# Side-chain substitutions in a minibinder against a GNAT acetyltransferase

The target is an acetyltransferase of the GNAT family from Betaproteobacteria. The site combines a helical surface with nearby loops and strands.

Target sequence: MSAQLDPSHLSTRLIESTQDWQQFDKLLRTYAATDLDQPHLSSIWKDLDDLPARYGPPHGAAFLLIAQSNTDLEAEVIGCGALASTKMQGACEIKRLFIQPAFRGQGGSKVLIRDLLEKAQAEGYDQAVLSTWQSNSTGLALYQALGFLPVPSFKSHPNSELIFLGRSLRATDAHTSP

Starting design, a minibinder of 69 residues: MVEKGKIVLQVYRRNEEGNRDLVVLGRIDYERDGDKVTIKYIYVFAKDDPEDLEELLKLMREAIEELRR

Backbone model:
Amino acid sequence: MSAQLDPSHLSTRLIESTQDWQQFDKLLRTYAATDLDQPHLSSIWKDLDDLPARYGPPHGAAFLLIAQSNTDLEAEVIGCGALASTKMQGACEIKRLFIQPAFRGQGGSKVLIRDLLEKAQAEGYDQAVLSTWQSNSTGLALYQALGFLPVPSFKSHPNSELIFLGRSLRATDAHTSP
Amino acid sequence: MVEKGKIVLQVYRRNEEGNRDLVVLGRIDYERDGDKVTIKYIYVFAKDDPEDLEELLKLMREAIEELRR
């Protein structure tokens, strides 16, 4: 099986159908198995009990990341990302970002985060926040390039290496040119 | 020297659209110190689908046999 030499267009699809939620569930289980150091300590299992309750309307949203060949109409689901409400008034948290390893390094995280930020703004949030491990230098660089800056902790977590980042969603702060 | 490892227990399946899906059913975390292997955690990601549970049991048996070698 040869590697794909000419990468497909990357886009997202808002999770709405039962089939979409099932794909999200599957991706999150892969994420837990492959990317989490200690899956048993993660809150992901609570999410998996009822994904629409956490990430569905009216206060949440989730997307599938889609890779489509430029010569083929077939689409492949290769990742996901979500936003959910927080206890902080006006803020949502971006979480559960996962891309299948074979598709990393092609800008997929950037596409996901941009669409999540746009969705969060459309749902009326003023700020998006996230947390990441201090050791995640690649993720830190990406989030900073997308306008995230250090913020105070917005959730409890056992003594950990988590770094908390945030970004304004107000229209004047979101004005950027490609 | 203690080496840490994991075995992700997964299968490929065709979905209703004919596409190949990678389905993760479990994971085994272990430590190896020379000839000694210690199982640290066993994770079950499979749902309550009898077919998934049967596949998981098969994969676990195979993984344990690999760890004994």

All structures and outcomes here are computed rather than measured, so each statement about binding is a prediction.

The starting binder meets the target with its strands and a loop. On the first strand, K6 hydrogen-bonds to the backbone of target T34. On the second, D21 pairs with target K26, V24 rests on target T30, and R27 reaches the target backbone around L36. Y41 and Y43 on the third strand meet target H40, while F45 and K47 in the following loop lie near target R29. Each trial makes one substitution in the parent sequence, the best design up to that point.

## Polar side chains across the strands

Trial 1. The Y41F variant, set against the parent sequence, is predicted to be a roughly equivalent binder. Tyrosine and phenylalanine both lie against target H40, which suggests that the hydroxyl adds little. A hydrogen bond also appears between binder E16 and target Q19, without evident benefit. Y41 stays.

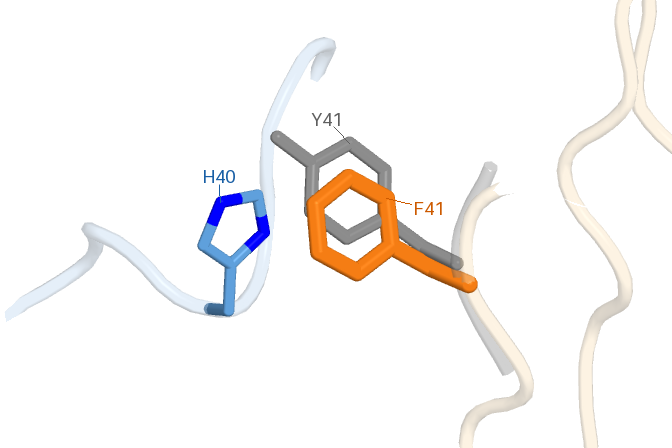
Y41F beside target H40, with the old side chain in gray, the new one in orange and the target residue in blue. Dashes in these pictures mark polar contacts in a single prediction; the text counts only contacts that most of the models share.

Trial 2. The substitution modeled here is D21E, and it appears to enhance binding. The salt bridge to target K26 persists, while binder E17 gains one to target R13 and binder V24 comes against target A33. Glutamate is one methylene longer than aspartate, so it may hold the lysine while letting the strand settle more favorably. D21E enters the parent sequence.

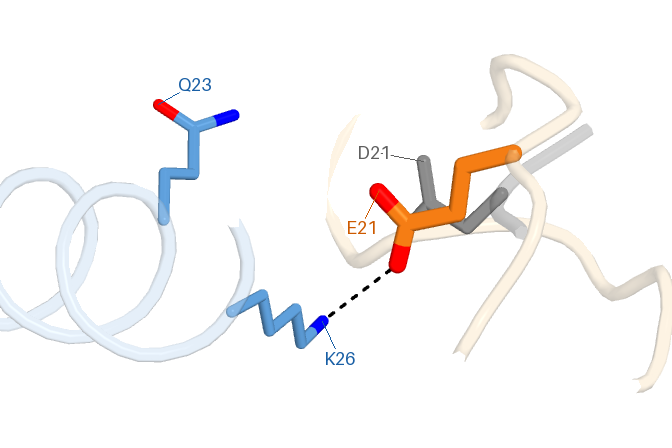
D21E with target Q23 and K26.

Trial 3. The binder with Y12R is a stronger predicted hit than the parent sequence. The tyrosine, on the first strand, has no consistent contact with the target, whereas arginine forms a salt bridge with target E76. A long, positive side chain probably puts an idle position to use by reaching this acidic residue. Y12R is carried forward.

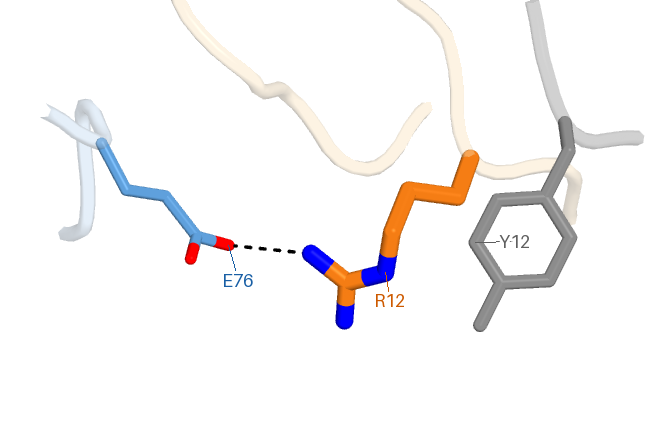
Y12R with target E76.

## The surface around target A33 and P39

Trial 4. Variant Y43L gives a large loss in predicted affinity. The tyrosine lies against target P39 and H40 and hydrogen-bonds to the histidine. Leucine has neither the flat ring nor the hydroxyl, and either loss could matter. The variant cannot be placed reliably on the target, so its contacts are unknown. Y43 stays.

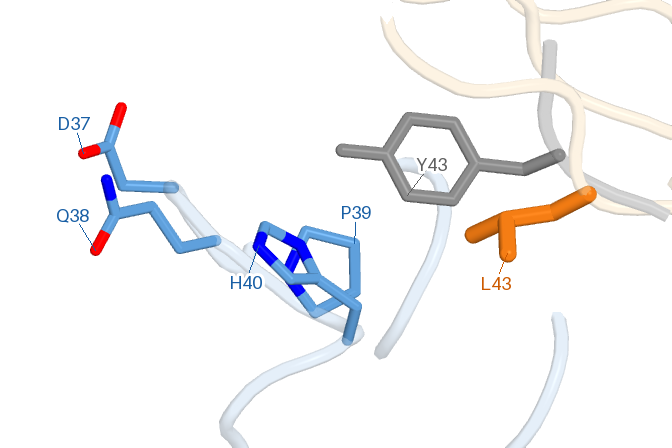
Y43L with target D37, Q38, P39 and H40.

Trial 5. The model suggests that V8A leaves affinity far lower than before. In the parent sequence, this first-strand valine touches target T34. Alanine may be too short to fill that space, and it is also less suited to a strand. The variant's binding arrangement is uncertain, so both explanations are tentative. V8 is retained.

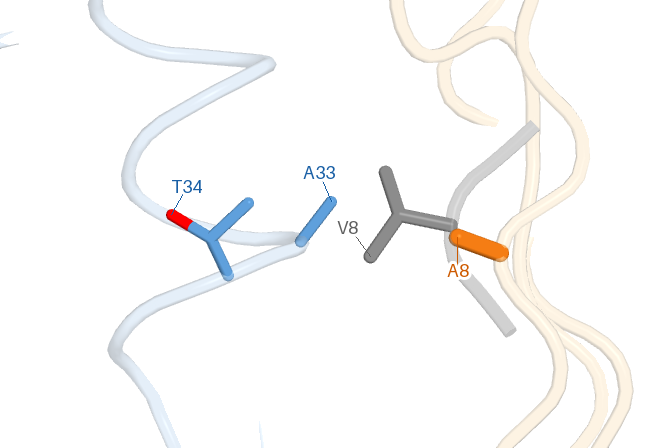
V8A with target A33 and T34.

Trial 6. Set against the parent sequence, the F45G variant is predicted to be a much weaker binder. The phenylalanine extends from its loop onto target A32, A33, P39 and W45, a largely nonpolar patch. Glycine removes the ring and frees the backbone, which plausibly accounts for the loss, although no dependable structure of the complex emerges to show it. F45 is kept.

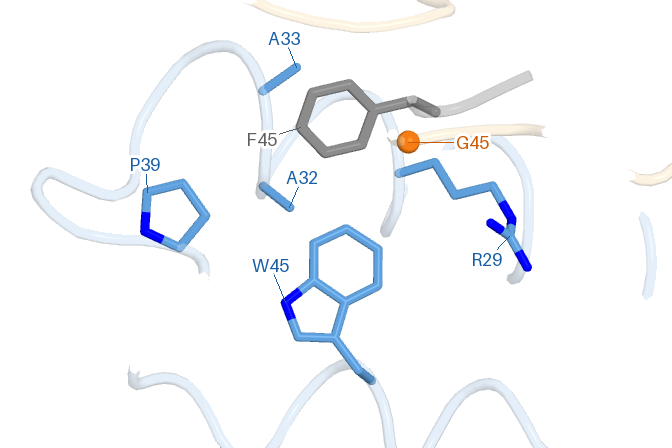
F45G with target R29, A32, A33, P39 and W45.

## The target strand from E74 to V77

Trial 7. R14M, as modeled, appears to impair binding. The first-strand arginine forms a salt bridge with target E74, and methionine still touches that glutamate but offers no charge. The bridge from binder E17 to target R13 also disappears, as does the packing of binder R20 against target E74. Lost charge pairing is the likely cost, and R14 stays.

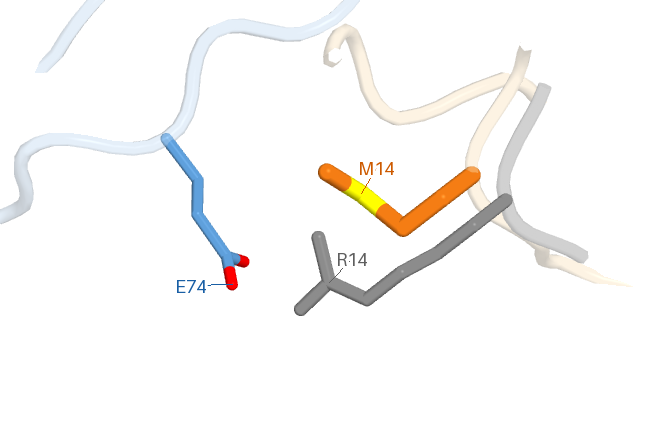
R14M with target E74.

Trial 8. The binder with N19L is a far stronger predicted hit than the parent sequence. Asparagine at this second-strand position contacts target A75, while leucine covers both A75 and V77. Binder V23 also comes against target K26. These target alanine and valine side chains cannot form hydrogen bonds, so they probably suit a hydrocarbon neighbor better than an amide. N19L joins the parent sequence.

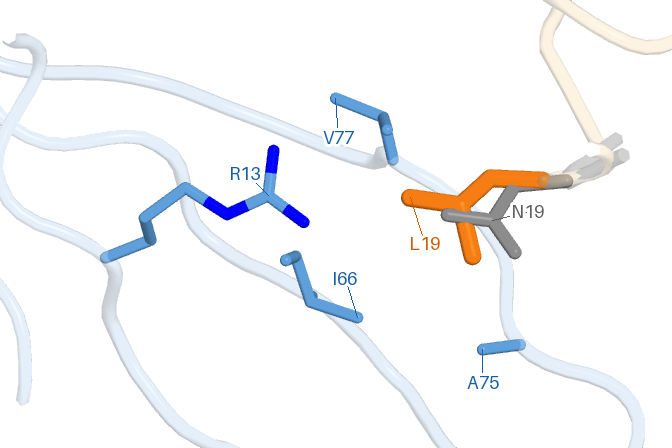
N19L with target R13, I66, A75 and V77.

## The target helices and their connecting loop

Trial 9. Variant Y41R gives approximate parity in predicted affinity. Arginine lies against target H40 as tyrosine does, though binder V23 loses contact with target K26. Together with Y41F, this suggests that the position accepts different large side chains able to rest on the histidine. The parent sequence keeps Y41.

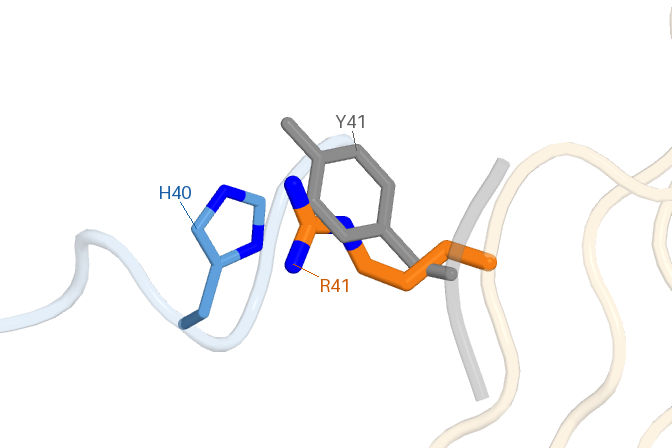
Y41R with target H40.

Trial 10. According to the model, R27N leaves affinity much lower than before. Arginine hydrogen-bonds to the backbone of target A33, L36 and D37 and lies against A33 and P39. Asparagine retains only the A33 contacts, presumably because it is too short to span the loop. Among other shifts, binder K6 moves its hydrogen bond from target T34 to A33, and the backbone of binder L22 gains one to target Q100. These do not appear to compensate, and R27 stays.

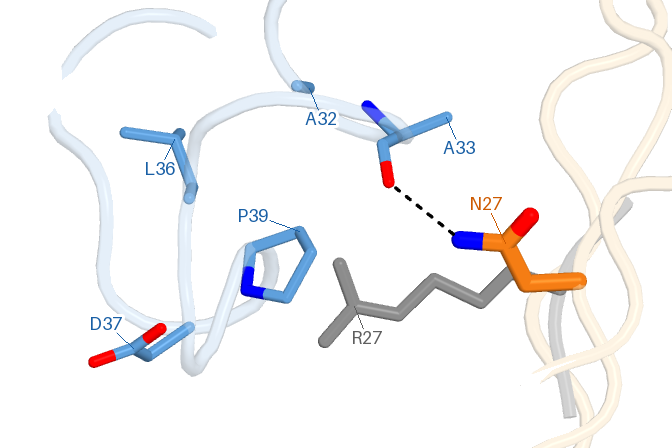
R27N with target A32, A33, L36, D37 and P39.

Trial 11. The F45R variant is expected to be a far weaker binder than the parent sequence. Phenylalanine sits among target R29, A32, A33, P39 and W45, whereas arginine only grazes K26 and R29. Binder K47 also loses its salt bridge to target D25, though it no longer sits close to the like charge of target R29. Taken with F45G, this suggests that the patch needs nonpolar bulk, which a large charged side chain cannot supply. F45 remains.

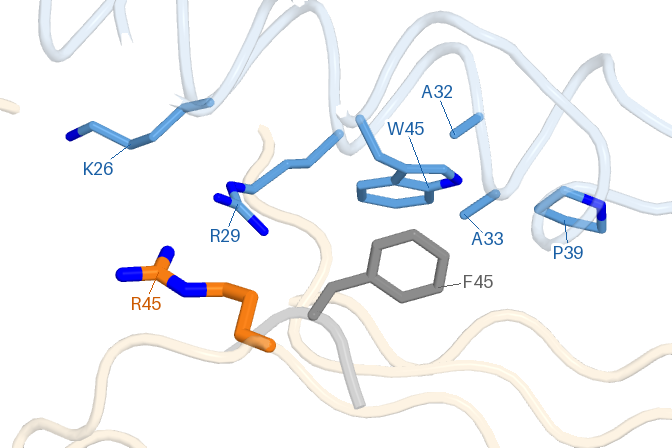
F45R with target K26, R29, A32, A33, P39 and W45.

## The binder helix and the interface margins

Trial 12. The modeled substitution is M60L, and it appears to leave binding essentially unaffected. This position lies in the binder helix, where neither residue makes lasting contact with the target. Exchanging similar hydrophobic side chains there probably leaves the interface undisturbed. M60 is kept.

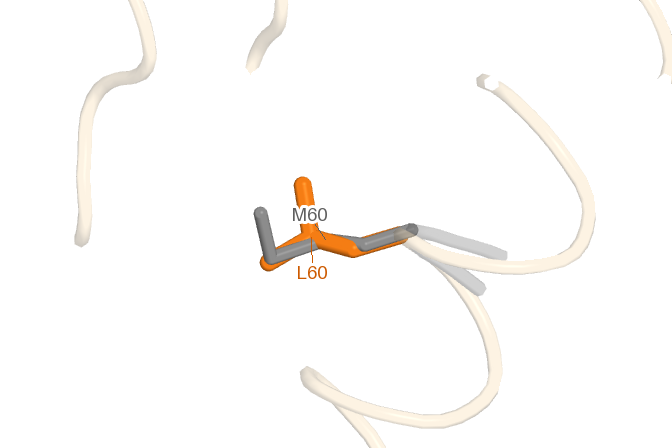
M60L, with no target residue near enough to be drawn.

Trial 13. The binder with E16S is a predicted hit comparable to the parent sequence. Both glutamate and serine merely brush target Q19 from a binder loop, so the charge seems to contribute little. The contact between binder V23 and target K26 drops out, again without a clear penalty. E16 stays.

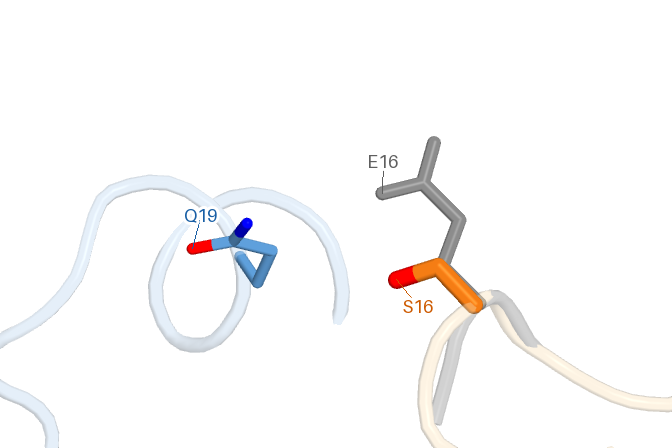
E16S with target Q19.

Trial 14. Variant D29P brings a large predicted loss of affinity. The aspartate makes only glancing contact with target D37, proline makes no steady contact, and binder Y41 comes away from target H40. These changes hardly explain so large an effect. Proline restricts the backbone and lacks an amide hydrogen, so it may distort the binder's second strand. Binder D29 is retained.

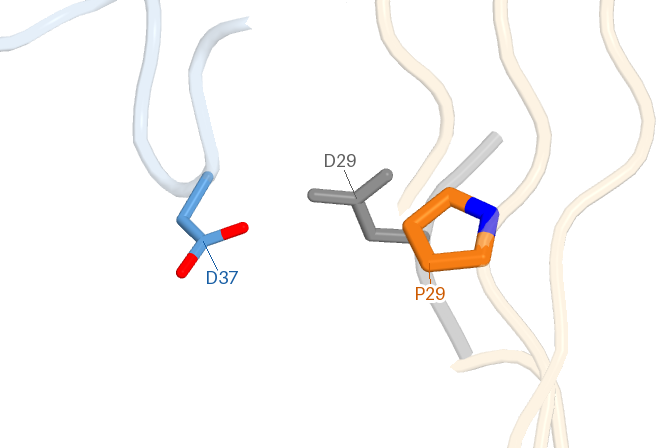
D29P with target D37.

## Along the binder's second strand

Trial 15. The model suggests that R27E leaves affinity far below that of the parent sequence. Glutamate only skims target A33, and the arginine's hydrogen bonds to the target backbone are gone. Binder F45 loses contact with target A32, while binder K6 and L22 shift as they do with R27N. A carboxylate cannot donate hydrogen bonds to backbone carbonyls, so both substitutions point to a need for a long donor. R27 stays.

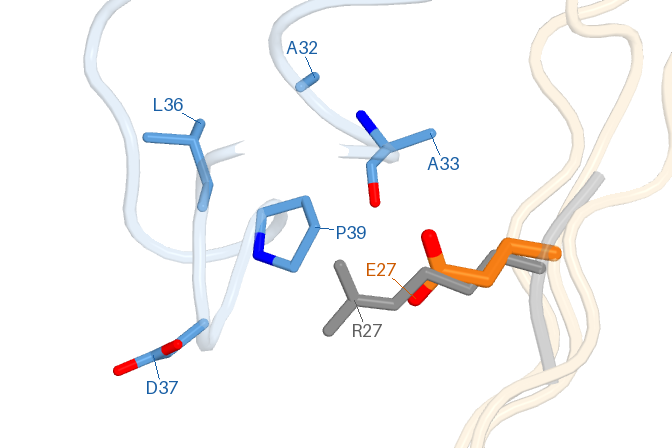
R27E with target A32, A33, L36, D37 and P39.

Trial 16. The L19F variant, set against the parent sequence, is computed to be about as strong a binder. Phenylalanine keeps the contacts with target A75 and V77 and adds I66. The backbone of binder L22 also hydrogen-bonds to target Q100, and binder V24 meets target R29. The added contacts bring no clear gain, perhaps because leucine already covers the useful nonpolar surface. L19 is kept.

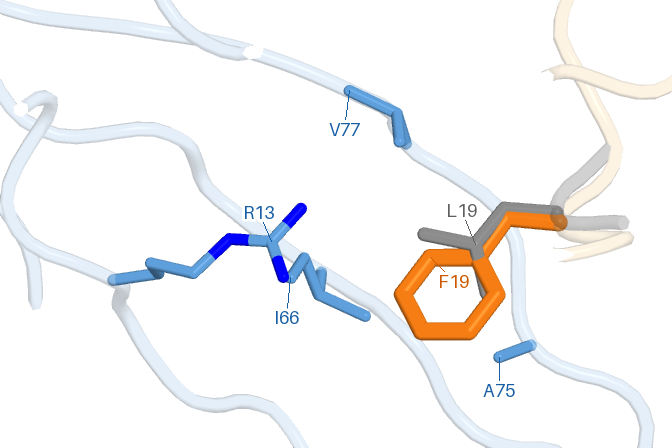
L19F with target R13, I66, A75 and V77.

Trial 17. Here the model carries R20K, which appears to leave binding about where it is. Lysine gives up the arginine's salt bridge and packing with target E74, but still touches E76 and keeps the backbone-to-backbone hydrogen bonds with A75 and V77. That strand pairing may matter more than the side chain, especially with binder R14 also serving target E74. R20 stays.

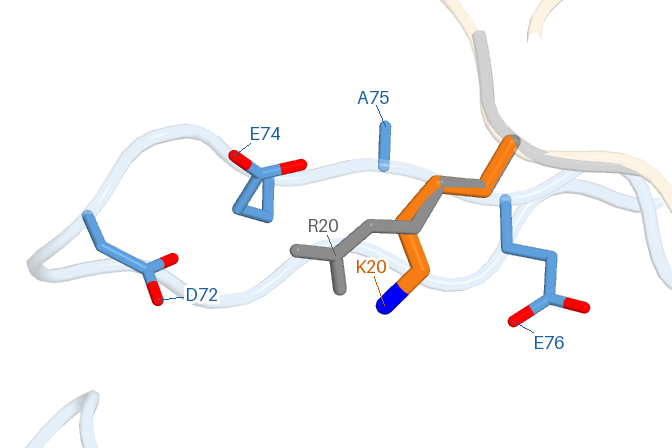
R20K with target D72, E74, A75 and E76.

## The whole interface

The best design overall is the parent sequence established in trial 8, carrying D21E, Y12R and N19L. It is predicted to bind far better than the starting design, and its interface is modeled with confidence.

Final sequence: MVEKGKIVLQVRRRNEEGLRELVVLGRIDYERDGDKVTIKYIYVFAKDDPEDLEELLKLMREAIEELRR

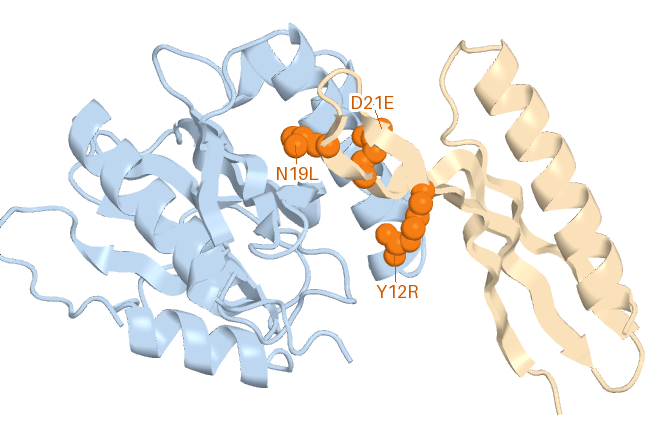
The final complex, with the target in pale blue, the binder in pale orange and the side chains that differ from the start as orange spheres.

Against the target's helices and loop, the predictions favor keeping the starting anchors. These are arginine at binder position 27 to reach the target backbone, tyrosine at 43 against target P39 and H40, phenylalanine at 45 on the nonpolar patch, and valine at 8 near target A33 and T34. Glutamate is preferred to aspartate at binder position 21, opposite target K26.

Along the target strand, they favor arginines at binder positions 12 and 14 for target E76 and E74, leucine or phenylalanine at 19 for target A75 and V77, and continued backbone pairing at 20. Binder positions 16, 20, 41 and 60 tolerate the substitutions tried. The predictions argue against shrinking the anchors, placing arginine on the nonpolar patch, reversing the charge at 27, removing it at 14, or putting proline into the binder strand at 29.